Engineer: The target is a YdhG-like domain-containing protein from unclassified Parcubacteria.

Target sequence: MAEPKTKVTKASVEKFLSGIKDAQKREDCTAISKMMEKAIKSKTEMWGASIVGFGRRTYTYANGKEGEWMVIGFAPRKQNIALYGLKVFTMTTAGLQEKKGENDFLLKLGKYKEGGGCLYINRLSDIDTKELEKITKLAVSRNK

Starting minibinder: SAAFLQQYPLALKVLAEKYPGEEDVFKKFFRRVAKINVKSPDAEKEFKKLFDEMLDELERRNQ

Folding the sequences together gives this model.
Amino acid sequence: MAEPKTKVTKASVEKFLSGIKDAQKREDCTAISKMMEKAIKSKTEMWGASIVGFGRRTYTYANGKEGEWMVIGFAPRKQNIALYGLKVFTMTTAGLQEKKGENDFLLKLGKYKEGGGCLYINRLSDIDTKELEKITKLAVSRNK
Amino acid sequence: SAAFLQQYPLALKVLAEKYPGEEDVFKKFFRRVAKINVKSPDAEKEFKKLFDEMLDELERRNQ
């Protein structure tokens, strides 16, 4: 059962990572966490039960409501790892579209899937971690 | 003009990340936005109304 609105918590990120039972997923998530922490040098916080987020952004939606979200982050899932904050989009009357040229790094990343605003990878070994690091640094620079 | 649309790509991306299973809600929103006459003086007001309806639906479906 997912929470209807994911919020930052005070739960320990270190405890969450060390509690991942699958050794390979724990190693992959730990490596991603170190990469993202190094890239942003900001707060590392749990969002909901399973999302590790780095940094915070406050948004005012079109209806005046405010929200908070991470700048970048990841979440281990049963069959993959979700990566947050990495894709770039633009808006037209035709909808939310990928910003041409800003996502070209995805061509070199390796094996991944997309869904919502996230990227999904099965394993770090399925992708080029140097390309992931570049993507992460670009995402951070767009958010200051 | 359509310039007001550029205020919202990050907010919409954040919502898509928060609600990854709600693709149909986002598709409905974008279909309705596509029908806005962007040269109308009411274009941004119409967009804000559609955005609010989308946000309300996302919240209802995820309570």

Analyst: No design here has been made or tested, so all structures and binding effects are predictions.

Engineer: In the binder's first helix, V14 rests on target Y59 and W69, while E59 in its third has no steady contact. What do V14I and E59S do?

Analyst: Predicted binding is essentially unchanged, so the starting design remains the incumbent. I14 meets the same rings and S59 stays unengaged; the extra carbon apparently adds little.

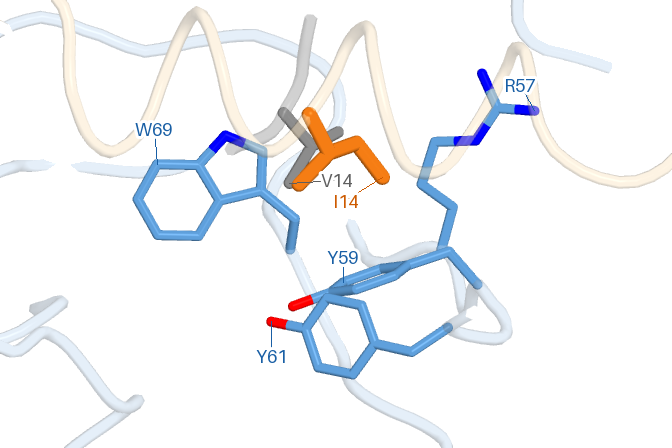
V14I beside target Y59 and W69, with the old side chain gray, the new one orange and target residues blue. Dashes in these pictures mark polar contacts in a single prediction; a bond that most other predictions lack is treated as absent in the text.

Engineer: Binder D52, in the third helix, hydrogen-bonds to target N63. How about D52E?

Analyst: It ranks about level and is not kept. The longer acid touches N63 without the hydrogen bond, suggesting that bond is dispensable.

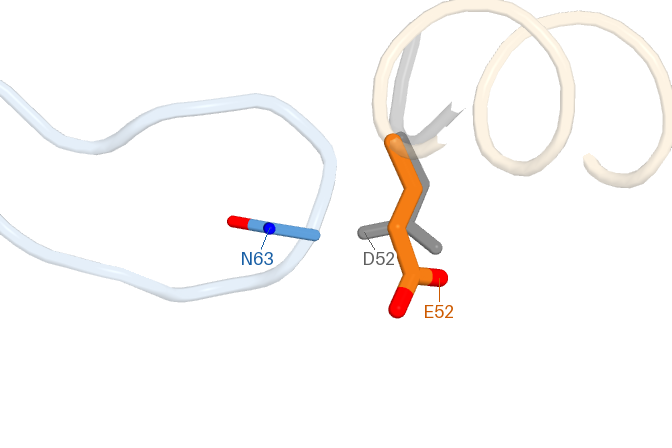
D52E beside target N63.

Engineer: First-helix K13 lies against target F89, near the like charge of target R57. And K13M?

Analyst: The modelled interaction holds steady, and the incumbent stays. Methionine keeps the F89 contact and removes the charge, so the repulsion probably costs little.

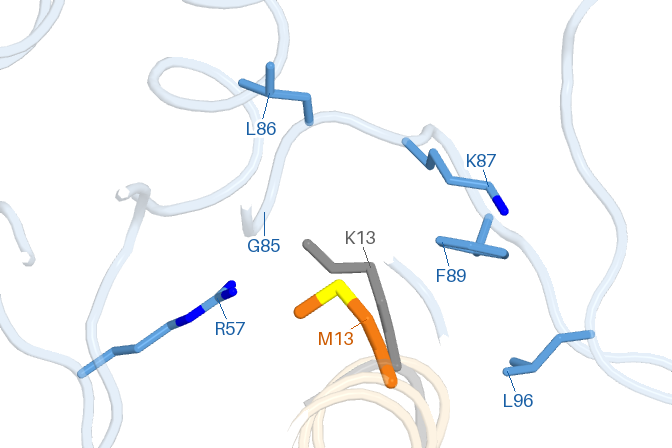
K13M with target R57 and F89.

Engineer: Also in that helix, L5 touches target M91, T92 and T93, and A11 grazes target Y59 and Y61. What about L5D with A11V?

Analyst: The pair ranks lower and is dropped. The binder has no reliable placement, so new contacts can't be read. A charge beside M91 or crowding near the tyrosines could be responsible.

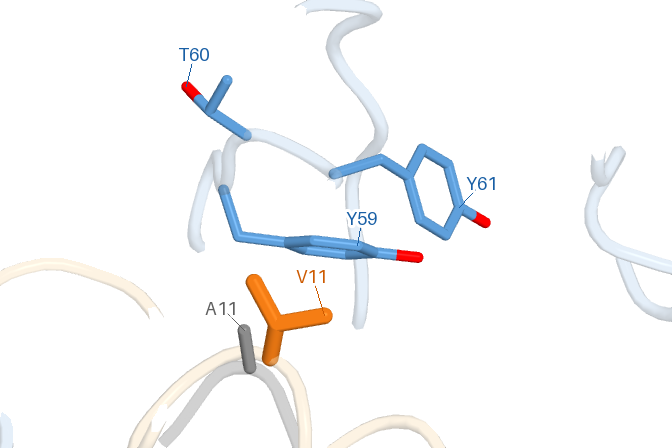
A11V near target Y59 and Y61.

Engineer: K18, ending the first helix, leans on target W69. What happens with K18M?

Analyst: That swap is predicted to strengthen binding, giving a new incumbent. M18 touches target P4 and T6 as well as W69, and binder Y19 gains a hydrogen bond to the target's K5 backbone. An uncharged, flexible chain plausibly fits better between the ring and the target's N-terminal segment.

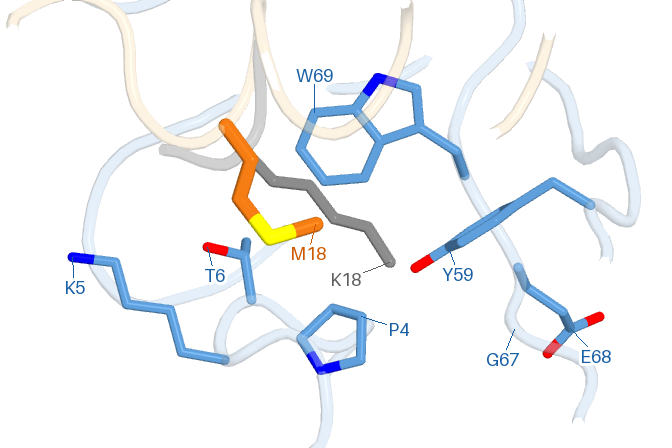
K18M among target P4, T6 and W69.

Engineer: The next variant combines V14L, at target Y59 and W69, with P20L, whose loop proline skims target G115, G116 and Y120.

Analyst: The modelled interaction gets weaker, so neither stays. L14 keeps both rings and L20 reaches G116, while binder M18 loses target T6. Leucine's shape or the loss of proline's rigidity may hurt; the two are not separated.

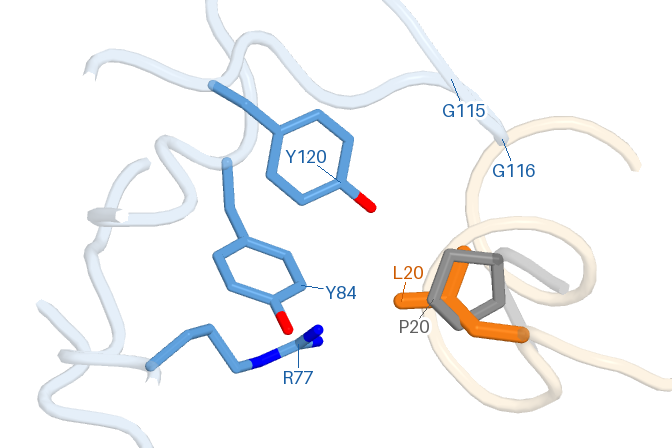
P20L near target G115, G116 and Y120.

Engineer: Back at binder K13, beside target F89 and R57, what does K13Q do?

Analyst: It ranks much the same and is set aside. Q13 retains F89 and hydrogen-bonds to the target's K87 backbone, but contacts lost elsewhere may offset that.

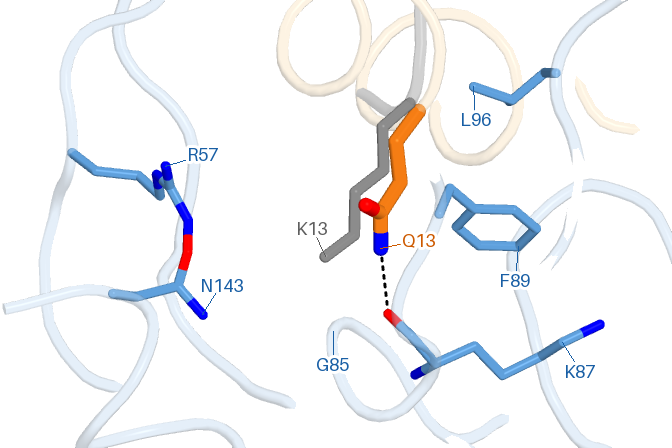
K13Q with target R57, K87 and F89.

Engineer: Binder L10 contacts target R57 and Y59, and second-helix F30 covers target M91, G95 and L96. What about L10F plus F30L?

Analyst: Together they are predicted to weaken binding and are discarded. F10 keeps the same partners, but L30 reaches only G95. Uncovering that hydrophobic patch is a plausible cause, though F10 may contribute.

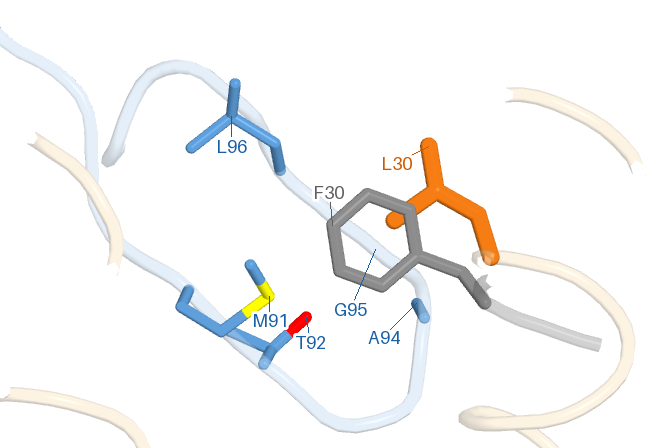
F30L beside target M91, G95 and L96.

Engineer: First-helix A16 only brushes target L96, G116 and G117, and binder E59 now touches target A2. How do A16M and E59I fare?

Analyst: This variant ranks higher and becomes the incumbent. M16 settles on G116, while I59 touches target A2 and E3. Glycine leaves backbone exposed for a longer side chain to cover, and isoleucine removes an acid near E3. Either could help.

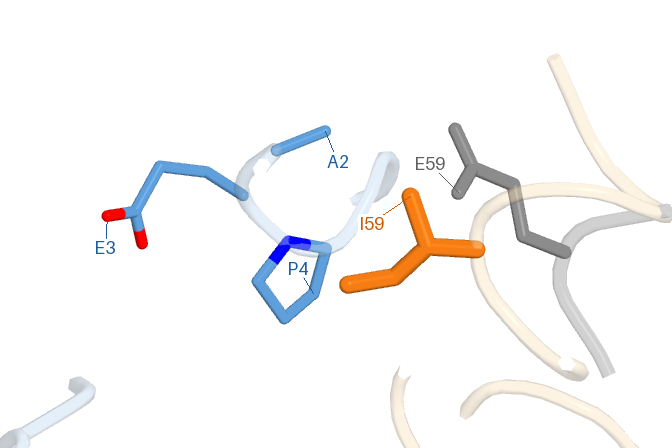
E59I beside target A2 and E3.

Engineer: Suppose K13Q, at target F89, comes with P20D, where the proline hardly meets target Y120?

Analyst: The modelled interaction gets stronger, and both carry forward. Q13 keeps F89 and again bonds to the target's K87 backbone, while D20 forms a salt bridge with target R77. Since K13Q alone made no difference earlier, the charge pair is the likelier explanation, but P20D is never assessed alone.

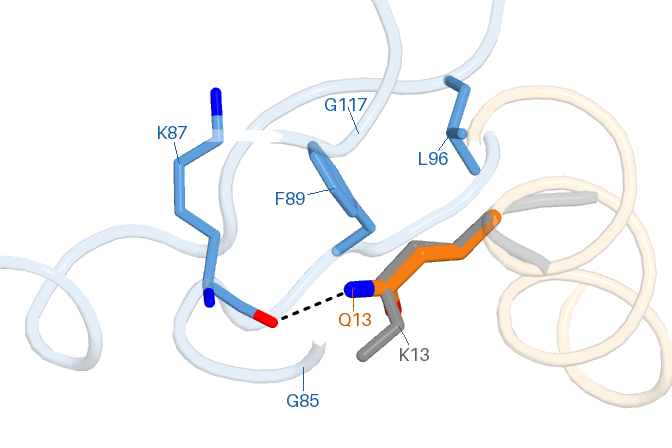
K13Q with target K87 and F89.

Engineer: P9, in the binder's first helix, sits against target T90 and M91. And P9Q?

Analyst: Binding is predicted to strengthen, making this the incumbent. Q9 keeps both contacts and hydrogen-bonds to the backbone of target F89 and M91, although binder Q6 and Q13 each lose a hydrogen bond. Glutamine's amide can probably satisfy this loop in ways proline cannot, and it may also regularize the helix.

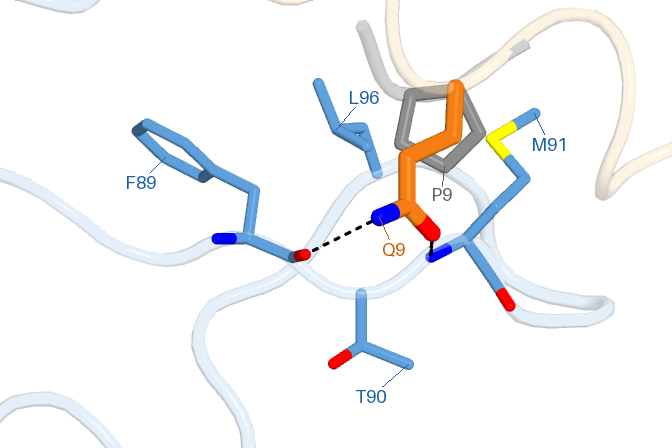
P9Q beside target F89, T90 and M91.

Engineer: First-helix E17 hydrogen-bonds to target W69 and the G85 backbone, nestling among W69, Y84, G117 and C118. What does E17A do?

Analyst: It ranks lower, so glutamate stays. A17 touches only Y84, and the missing hydrogen bonds and poorer filling likely explain the drop.

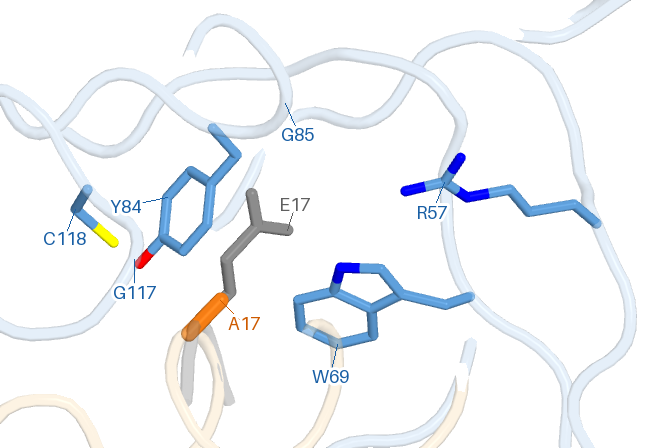
E17A among target W69, Y84, G85 and C118.

Engineer: And E17N, in that same site?

Analyst: The modelled interaction gets far weaker, and the swap is rejected. N17 touches target W69, Y84 and C118 but makes neither hydrogen bond. Both replacements suggest a need for glutamate's reach and carboxylate. Asparagine may fare worse because it buries an unsatisfied amide and suits helices poorly.

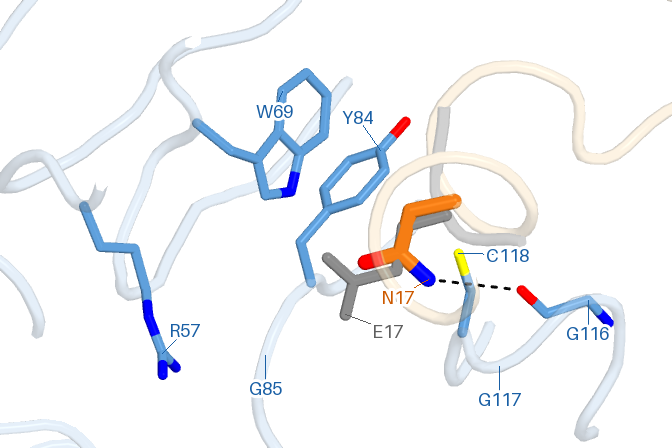
E17N among target W69, Y84, G85 and C118.

Engineer: Third-helix L55 rests on target Y61. What about L55M?

Analyst: Predicted binding hardly moves, and leucine remains. M55 meets the same ring, which seems to accept either hydrophobic chain.

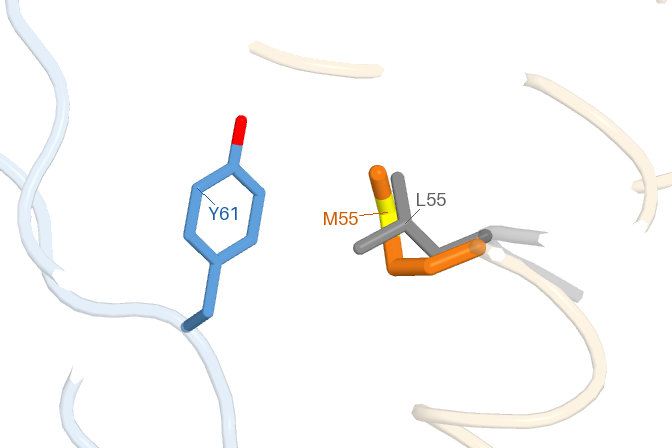
L55M beside target Y61.

Engineer: Binder Y19, in the loop, lies along target K5 and hydrogen-bonds to its backbone. How does Y19K do?

Analyst: It is predicted to weaken binding and is dropped. K19 touches target P4 instead, losing both interactions with K5. Tyrosine probably holds this segment better than another positive charge can.

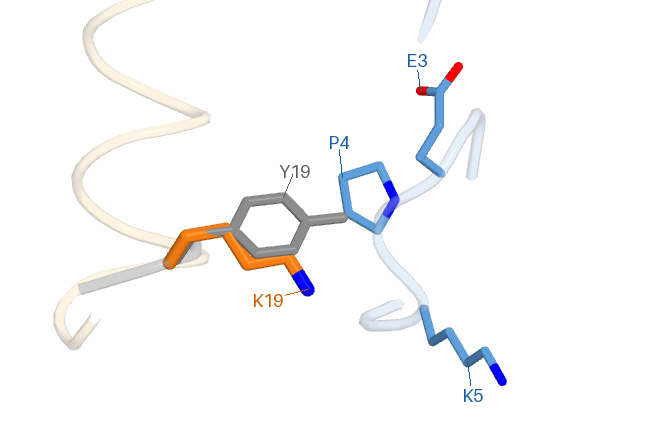
Y19K near target P4 and K5.

Engineer: Binder A11 now contacts target Y59, and Q13 lies on target F89 and L96. What follows from A11I with Q13G?

Analyst: That variant ranks far lower, leaving the incumbent in place. The binder shifts: I11 meets Y59 and target W69, G13 scarcely reaches its partners, and binder L10 loses target R57 and Y59. Isoleucine may wedge the helix aside, while glycine removes packing and can loosen it; the blame can't be divided.

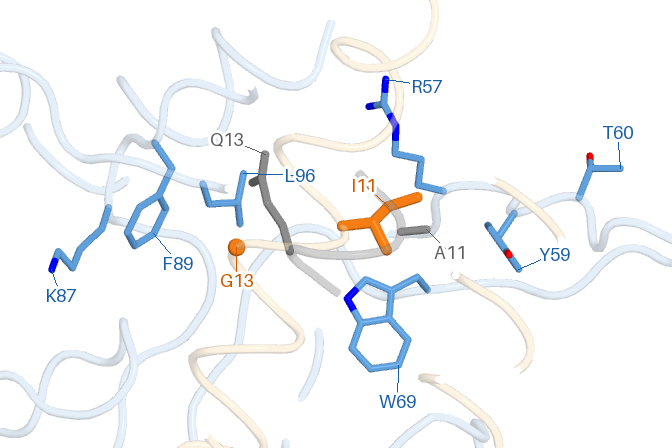
A11I and Q13G with target Y59, W69, F89 and L96.

Engineer: V38, in a binder loop, touches target T93. And V38A?

Analyst: The ranking stays about even, so valine is retained. A38 has no steady contact, implying that this one matters little.

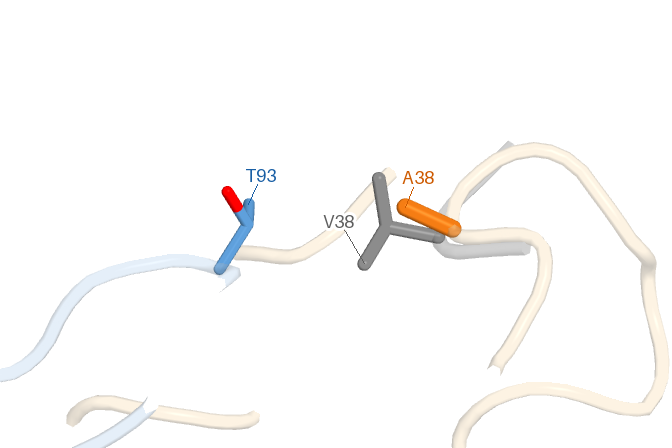
V38A near target T93.

Engineer: Binder M16 covers target G116. What about M16L?

Analyst: There is no clear change in predicted binding, and methionine stays. L16 keeps G116 and adds target L96, but binder E23 loses its hydrogen bond to the G116 backbone, perhaps cancelling any gain.

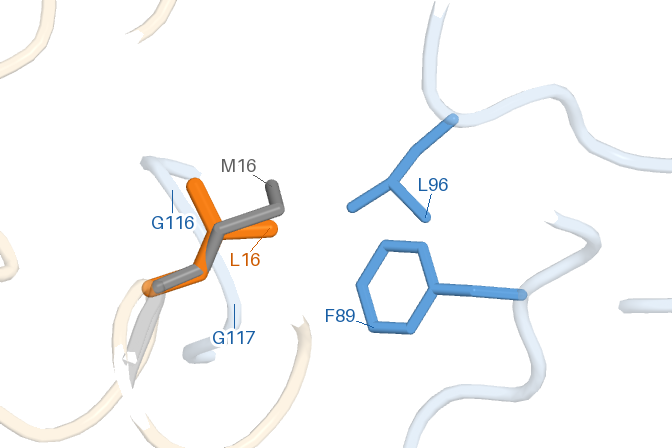
M16L beside target L96 and G116.

Engineer: Which design comes out best overall?

Analyst: The one carrying P9Q, K13Q, A16M, K18M, P20D and E59I. It ranks far higher than the start, with a confidently predicted interface.

Final sequence: SAAFLQQYQLALQVLMEMYDGEEDVFKKFFRRVAKINVKSPDAEKEFKKLFDEMLDELIRRNQ

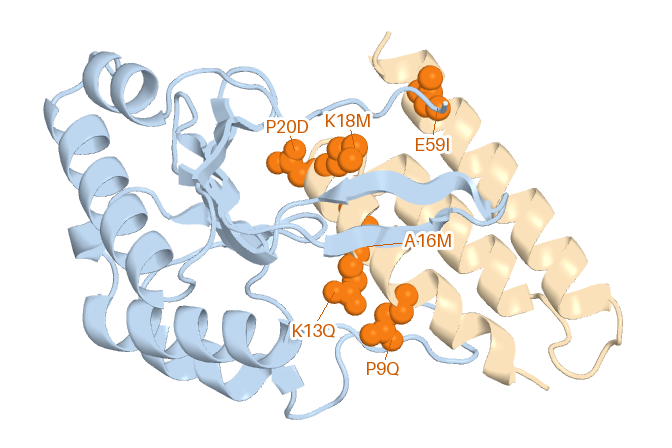
The final complex, with the target pale blue, the binder pale orange and changed side chains as orange spheres.

Engineer: So what does this target want from a binder?

Analyst: The predictions favor an interface carried by the binder's first helix and following loop. They call for glutamate at 17, bonding to target W69 and G85; glutamine at 9 for the target's F89 and M91 backbone; methionine at 18 against target W69 and P4; and tyrosine at 19 along target K5. With less certainty, since they come from paired swaps, they favor an acid at 20 facing target R77, methionine or leucine at 16 over target G116, and phenylalanine at 30 on target L96. Binder positions 38, 52 and 55 tolerate modest changes, and 13 accepts lysine, methionine or glutamine.

Avoid shortening binder E17 or placing lysine at 18 or 19. Aspartate at 5, branched residues at 11, glycine at 13 and the V14L–P20L and L10F–F30L pairs also warrant caution, though these swaps rank lower only in combinations that leave their individual effects unresolved.